Designing a minibinder for an Ambrosia VPS37 domain protein

The target is a VPS37 C-terminal domain-containing protein from Ambrosia artemisiifolia: MIIRTSELASAQEKLNDLTKQKAEILKSYSPGSLLHKLQESMDKTDEESETLHQQLLDKEIDLATFVQRYKKLRVVYHKRALTHLAAKTSVVG

The starting design is an 88-residue minibinder: MSLINKLKKIIAEFLKKFNIDGSSSEASKELFELLEKIAKIEKKKKKVKKKKKKKKEEKIEKKLPKAVIKVFKKIDKFIKKHYKKLLA

Backbone model:
């Protein structure tokens, strides 16, 4: 009885450790991890967009250059936002 | 091509890429009001530039970039609202 109680405690600890390792592996490849990387990319693109705003206000670029560059950044942003949203609804169920 | 017409074309391109037609009339009204504001600022800039006098021209030149930035921020909200509707 005492041996079984001690062996049960050891098995429980090992199971907890394996469960923790499994959760870490699943988290690394999970849809949530992929969505997080998309969000980081979108945040970086937003930062670049704010830099273009400031460059325009500071007259470092002219209006034609701003419109051209800003258009490109916002197309990329919205394509990634749409992908993020589609992945969220189809994978995270 | 005037700035207004260039911006209208860019807005149409954004909306088309995301399958948003112009029938979204409430958000379209806000965008077109901002475009009208840009048109007025552009006309004032051209008048002041011919006279080249001076604190007034500088004030107008600051307003034009800010108004253009506002239009693009409204486009962003418009697109964001649209794809949230697709998933509701």
């Amino acid at each position: 009885m005492i041996i079984r109680t001690s062996e049960l405690a050891s098995a429980q600890e090992k199971l907890n450790d394996l469960t923790k390792q499994k959760a870490e592996i699943l988290k690394s490849y999970s849809p949530g991890s992929l969505l997080h990387k998309l969000q980081e990319s979108m945040d970086k693109t937003d930062e670049e967009s704010e830099t273009l705003h400031q460059q325009l206000l500071d007259k470092e670029i002219d209006l034609a250059t701003f419109v051209q560059r800003y258009k490109k950044l916002r197309v990329v942003y919205h394509k990634r936002a749409l992908t993020h949203l589609a992945a969220k609804t189809s994978v995270v169920g | 091509m005037s700035l207004i017409n260039k911006l209208k074309k860019i807005i149409a391109e954004f909306l088309k890429k995301f399958n948003i037609d112009g029938s979204s009339s409430e958000a379209s009204k806000e965008l077109f009001e901002l475009l009208e504001k840009i048109a007025k600022i552009e006309k004032k800039k051209k008048k002041v530039k011919k006279k080249k006098k001076k604190k007034k021209e500088e004030k107008i030149e600051k307003k034009l970039p800010k108004a253009v930035i506002k239009v693009f921020k409204k486009i962003d909200k418009f697109i964001k609202k649209h794809y949230k509707k697709l998933l509701a």

The site is a mostly helical surface running from target His53, past the nonpolar Leu56, Leu63, Phe66 and Val67, through Lys71, Arg74 and His78, to Leu82 and Leu85. The binder covers it with helices 1 and 3. All structures and binding effects here come from computer prediction, not measurement. Each variant is made from the working design, the best so far, and replaces it only if it improves on it.

What do Ile10Val in helix 1 and Lys73Arg in helix 3 do? The variant is predicted to bind much more tightly and becomes the working design. The smaller Val10 keeps target Lys71 but leaves Val67, while Arg73 only grazes target His53. Elsewhere, binder Phe72 reaches target Lys71 and binder Tyr83 gains a hydrogen bond to target His78. The helices may seat better, though neither substitution can be credited alone.

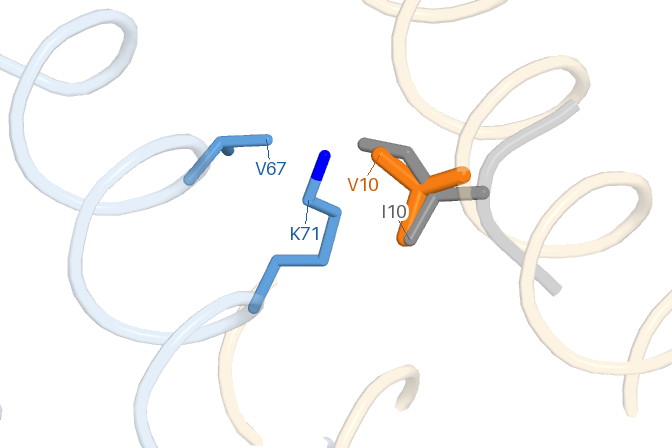
Ile10Val beside target Val67 and Lys71, with the old side chain gray, the new one orange and target residues blue. The close-ups each come from a single predicted structure, whose polar contacts are dashed; some don't hold up in repeat predictions, and the text doesn't count them.

What happens with Glu13Phe in helix 1 and Tyr83Arg in helix 3? Predicted binding is much weaker, and the binder has no reliable placement. Glu13 had a salt bridge to target Lys71, which phenylalanine cannot make. Tyr83 hydrogen-bonded to target His78 and lay against Ala81 and Leu82, a largely nonpolar patch that probably suits arginine poorly.

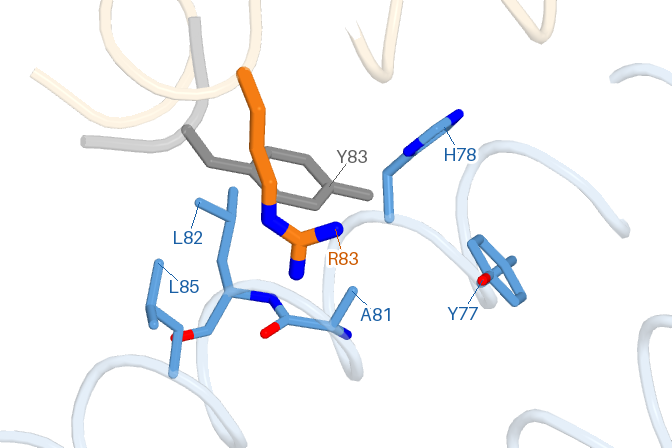
Tyr83Arg laid onto the earlier pose, near target His78, Ala81 and Leu82.

How do Phe72Leu and Asp76Lys, both midway along helix 3, fare? This variant is predicted to bind far more weakly, with no dependable pose. Phe72 spanned target Phe66, Val67, Tyr70 and Lys71, while Asp76 paired with target Arg74 and hydrogen-bonded to His78. Leucine offers less surface, and lysine would put a positive charge beside that arginine.

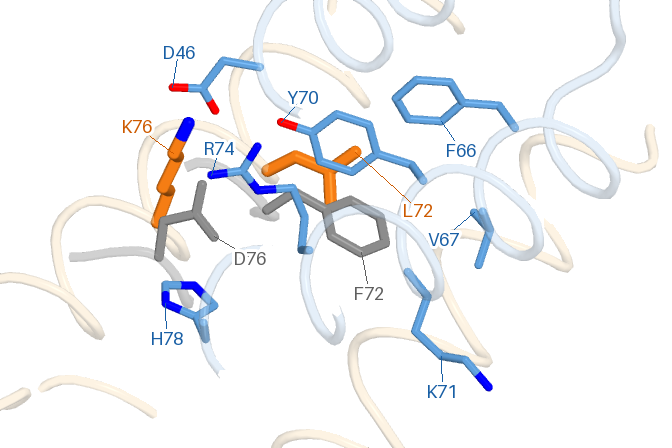
Phe72Leu and Asp76Lys laid onto the earlier pose, near target Phe66, Tyr70, Arg74 and His78.

What about Ser24Asp in a loop and Pro65Lys in helix 3? The pair is predicted to bind more tightly, and both join the working design. Residue 24 makes no lasting target contact before or after. Lys65 keeps proline's packing on target Leu56 and adds a hydrogen bond to that residue's backbone, a plausible source of the gain, although it is not tested alone.

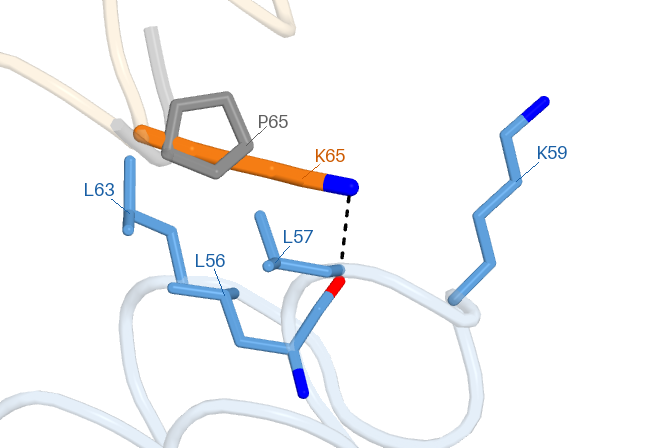
Pro65Lys beside target Leu56, Leu57, Lys59 and Leu63.

What follows from Leu7Met in helix 1 and Val68Glu in helix 3? Much weaker binding is predicted, and the binder's position becomes uncertain. Leu7 rested on target Val67, and Val68 on target Leu63 and Phe66. Methionine stays nonpolar, so the likelier problem is burying glutamate's charge against greasy side chains.

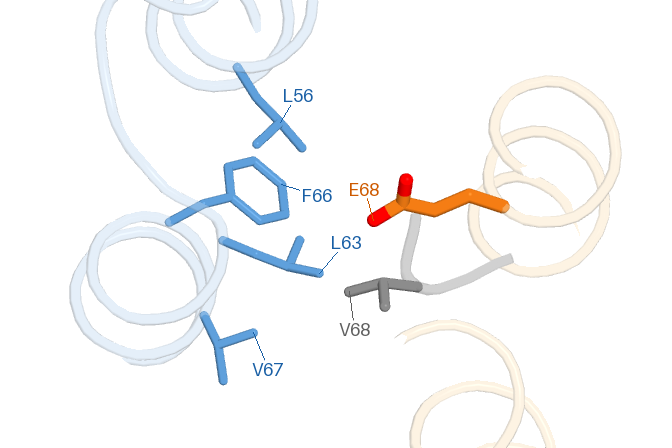
Val68Glu laid onto the earlier pose, near target Leu63, Phe66 and Val67.

How does Glu13Phe behave alongside Ile79Phe in helix 3? The variant is predicted to bind much more weakly. Phe13 packs on target Lys71 and Val75 but forfeits the salt bridge. Phe79 still touches target His78, while binder Asp76 and Lys80 stop packing there, perhaps crowded by the ring. Both variants containing Glu13Phe do badly, suggesting that the charge pair matters.

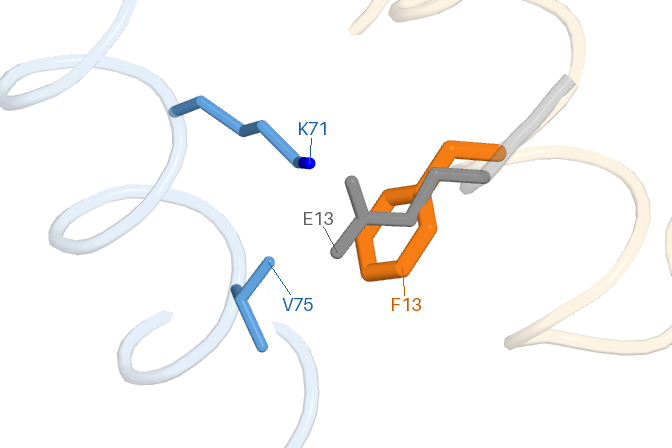
Glu13Phe beside target Lys71 and Val75.

What do Lys65Tyr and Asp76Gly do in helix 3? Predicted binding becomes far weaker, and no convincing pose emerges. Tyrosine replaces the lysine that hydrogen-bonded to the backbone of target Leu56. Glycine has no side chain to engage target Arg74 or His78 and tends to loosen helices. Either could be responsible.

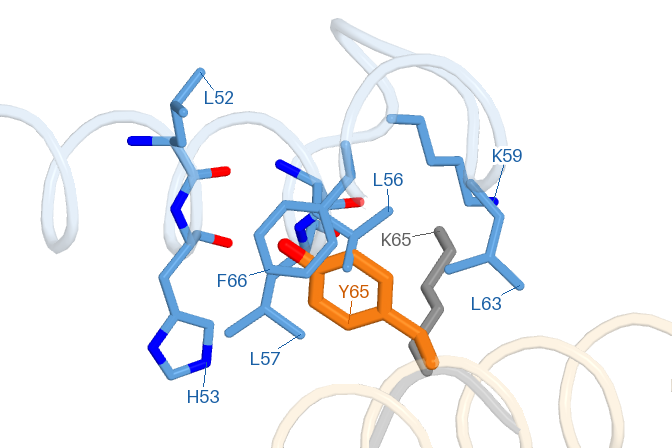
Lys65Tyr laid onto the earlier pose, near target Leu56, Leu57 and Lys59.

How do Val10Leu in helix 1 and Ile79Lys in helix 3 turn out? They are predicted to make binding much weaker. Leu10 still meets target Lys71, but the pose shifts and binder Glu13 loses its salt bridge. The binder's new Lys79 leaves target His78 and sits against Arg74, where repulsion between like charges may contribute.

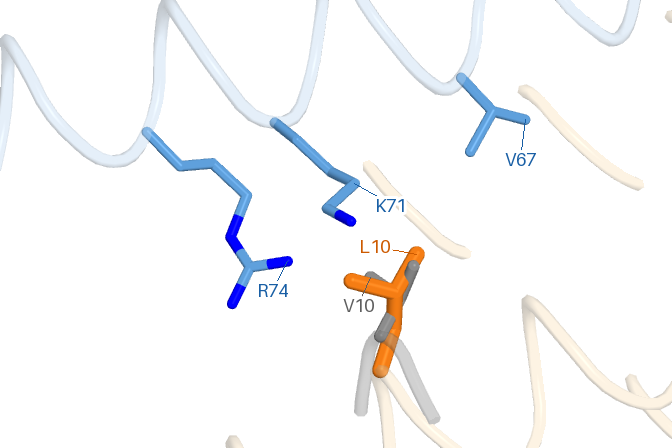
Val10Leu with the old binder laid onto the new pose, near target Val67, Lys71 and Arg74.

What is the effect of Arg73Ala and Ile79Val in helix 3? Predicted binding is about the same, so the working design stays. Alanine gives up only a glancing touch on target His53, and valine packs on target His78 as isoleucine did. Neither larger side chain appears essential.

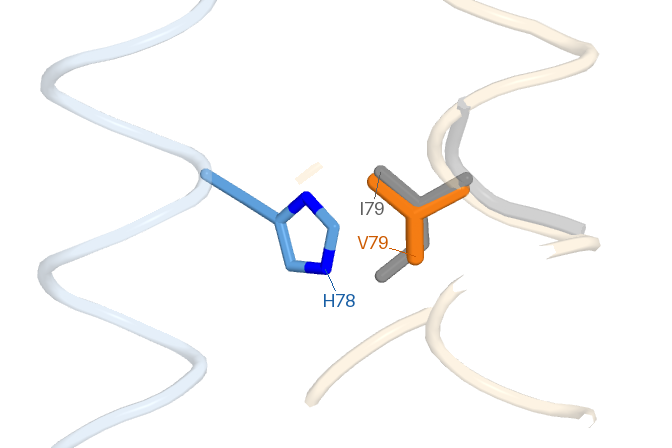
Ile79Val beside target His78.

What happens with Lys6Phe in helix 1 and Arg73Asn in helix 3? The variant is predicted to bind far more weakly and has no trustworthy pose. Lys6 only skimmed target Ala64, and Arg73 target His53, so lost contacts explain little. A bulky ring might obstruct docking, or asparagine might destabilize the helix.

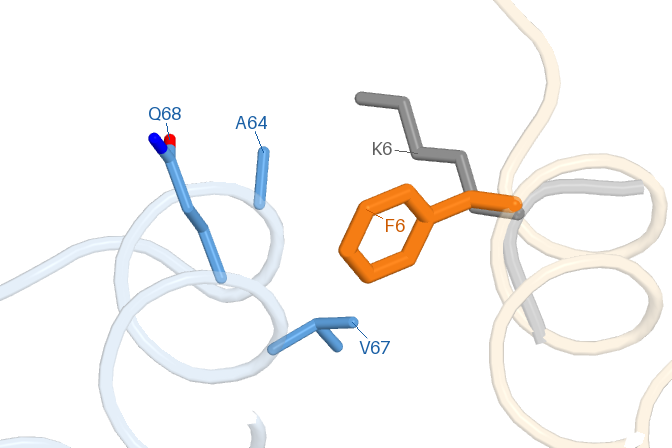
Lys6Phe laid onto the earlier pose, near target Ala64, Val67 and Gln68.

What comes of Phe72Ser and Tyr83Phe in helix 3? The binder is predicted to bind more weakly. Ser72 hydrogen-bonds to target His53, makes a backbone hydrogen bond with Tyr70 and keeps some packing, but loses Val67 and Lys71. Phe83 packs on target His78, Ala81 and Leu82, yet lacks the hydroxyl that bonded to His78. The new polar contacts apparently fail to compensate.

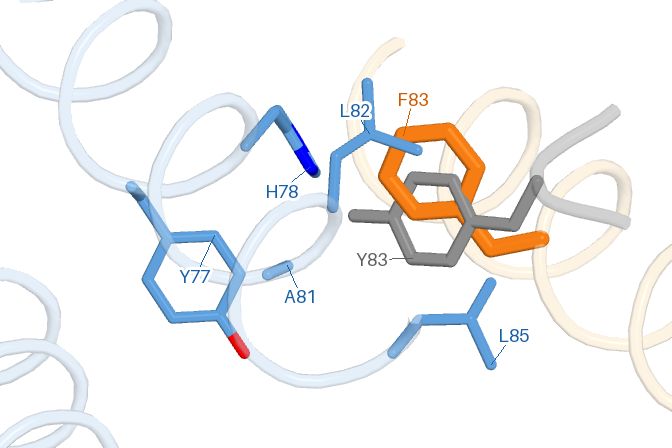
Tyr83Phe beside target His78, Ala81, Leu82 and Leu85.

How does Phe18Leu in helix 1 combine with Phe72Leu? Much weaker binding is predicted. Residue 18 keeps target His78 but loses Lys79 and Leu82; residue 72 keeps target Phe66 and Tyr70 but loses Val67 and Lys71. Leucine is nonpolar too, but seems unable to cover what these rings do.

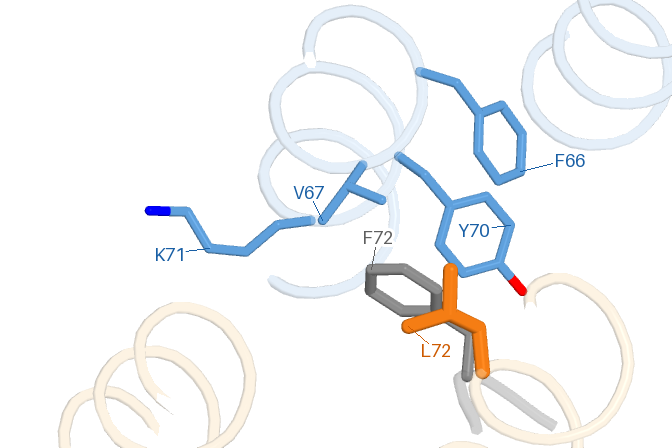
Phe72Leu beside target Phe66, Val67, Tyr70 and Lys71.

What about Lys17Leu in helix 1 with Val68Leu in helix 3? This variant is predicted to bind more weakly. Leu17 rests on target Val75 just as lysine did. Leu68 keeps target Phe66 but trades Leu63 for Val67, and binder Leu7 and Ile69 lose contacts nearby. The larger side chain may disturb a close fit.

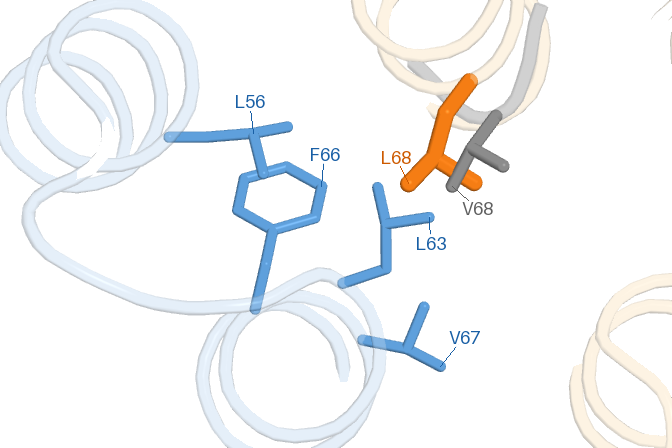
Val68Leu beside target Leu63, Phe66 and Val67.

What do Ile79Thr and Lys80Arg do in helix 3? Predicted binding is essentially unchanged, and neither is kept. Threonine, branched like isoleucine and valine, maintains the packing on target His78. Arg80 leaves that histidine and approaches the like-charged target Arg74, at no evident net cost.

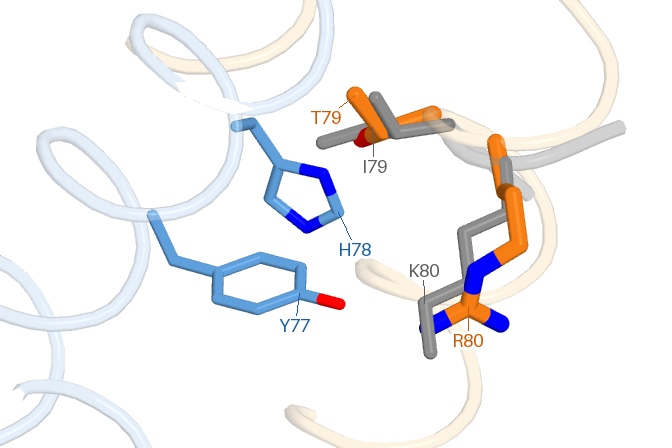
Ile79Thr and Lys80Arg beside target Tyr77 and His78.

How do the helix 3 neighbors Leu64Phe and Lys65Leu fare? Together they are predicted to bind more weakly. Phe64 stays on target Leu63. Leu65 packs on target Leu56 and Leu57 but loses the backbone hydrogen bond, and binder Val68 slips off Leu63. Extra nonpolar contact seems a poor trade for that bond.

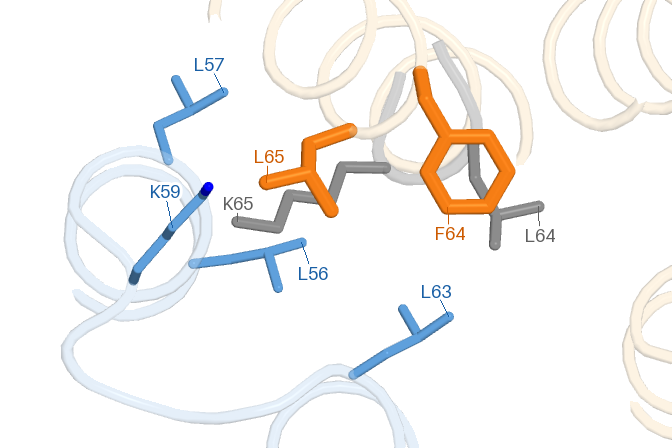
Leu64Phe and Lys65Leu beside target Leu56, Leu57 and Leu63.

What follows from Glu58His and Arg73Gln in helix 3? Weaker binding is predicted. His58 hydrogen-bonds to target Lys59, which glutamate only brushed, and Gln73 has no persistent target contact. Farther along, binder Tyr83 loses its hydrogen bond to target His78. That may matter, but the local contacts do not explain it.

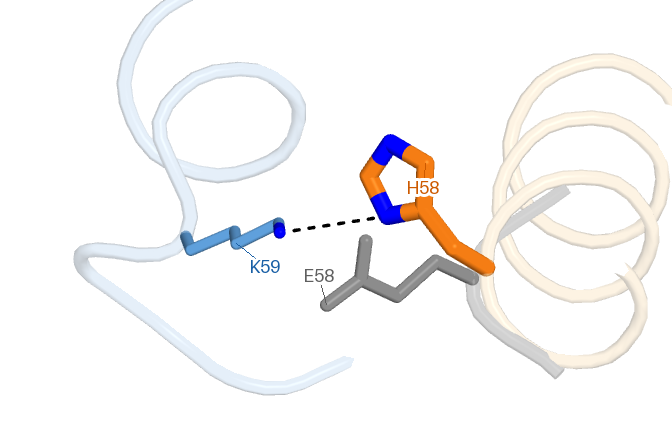
Glu58His beside target Lys59.

What happens with Glu61Tyr and Asp76Gln in helix 3? The variant is predicted to bind much more weakly, without a credible pose. Glu61 hardly touched target Leu63, whereas Asp76 engaged target Arg74 and His78. Glutamine can hydrogen-bond but cannot form a salt bridge. Every replacement of Asp76 does badly, though always alongside another substitution.

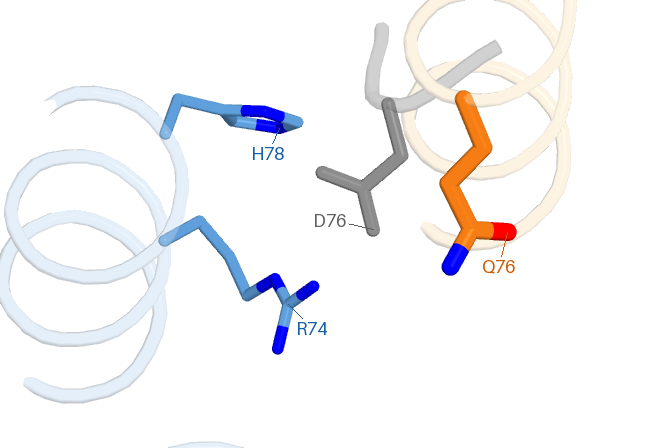
Asp76Gln laid onto the earlier pose, near target Arg74 and His78.

The best design carries Ile10Val, Ser24Asp, Pro65Lys and Lys73Arg. It has a confidently modelled interface and is predicted to bind much more tightly than the starting design: MSLINKLKKVIAEFLKKFNIDGSDSEASKELFELLEKIAKIEKKKKKVKKKKKKKKEEKIEKKLKKAVIKVFRKIDKFIKKHYKKLLA

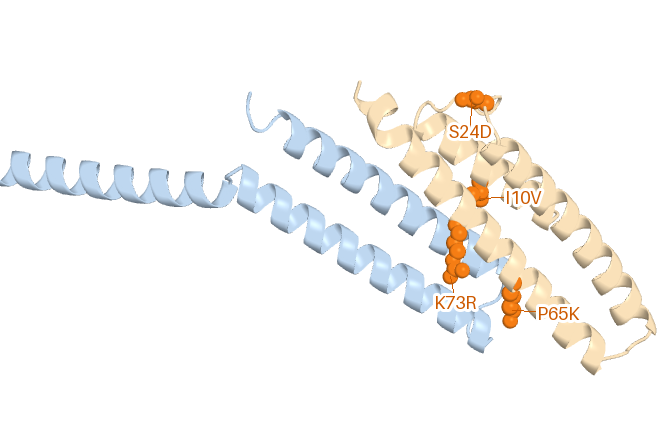
The final complex, with the target pale blue, the binder pale orange and the side chains that differ from the start as orange spheres.

Since the substitutions come in pairs, what this target wants at each position remains an inference. The predictions favor broad aromatic side chains at binder position 72, over target Phe66 to Lys71, and position 18, over target His78 to Leu82. They favor compact valines at binder positions 10 and 68, and a branched isoleucine, valine or threonine at 79.

The preferred polar contacts are binder Glu13 with target Lys71, binder Asp76 with target Arg74 and His78, binder Tyr83 with target His78, and binder Lys65 with the backbone of target Leu56. The predictions discourage removing these contacts, shrinking the aromatic rings, adding bulk at binder positions 10, 68 or 79, placing a charge at 68, or putting lysine at 76 or 79 beside target Arg74.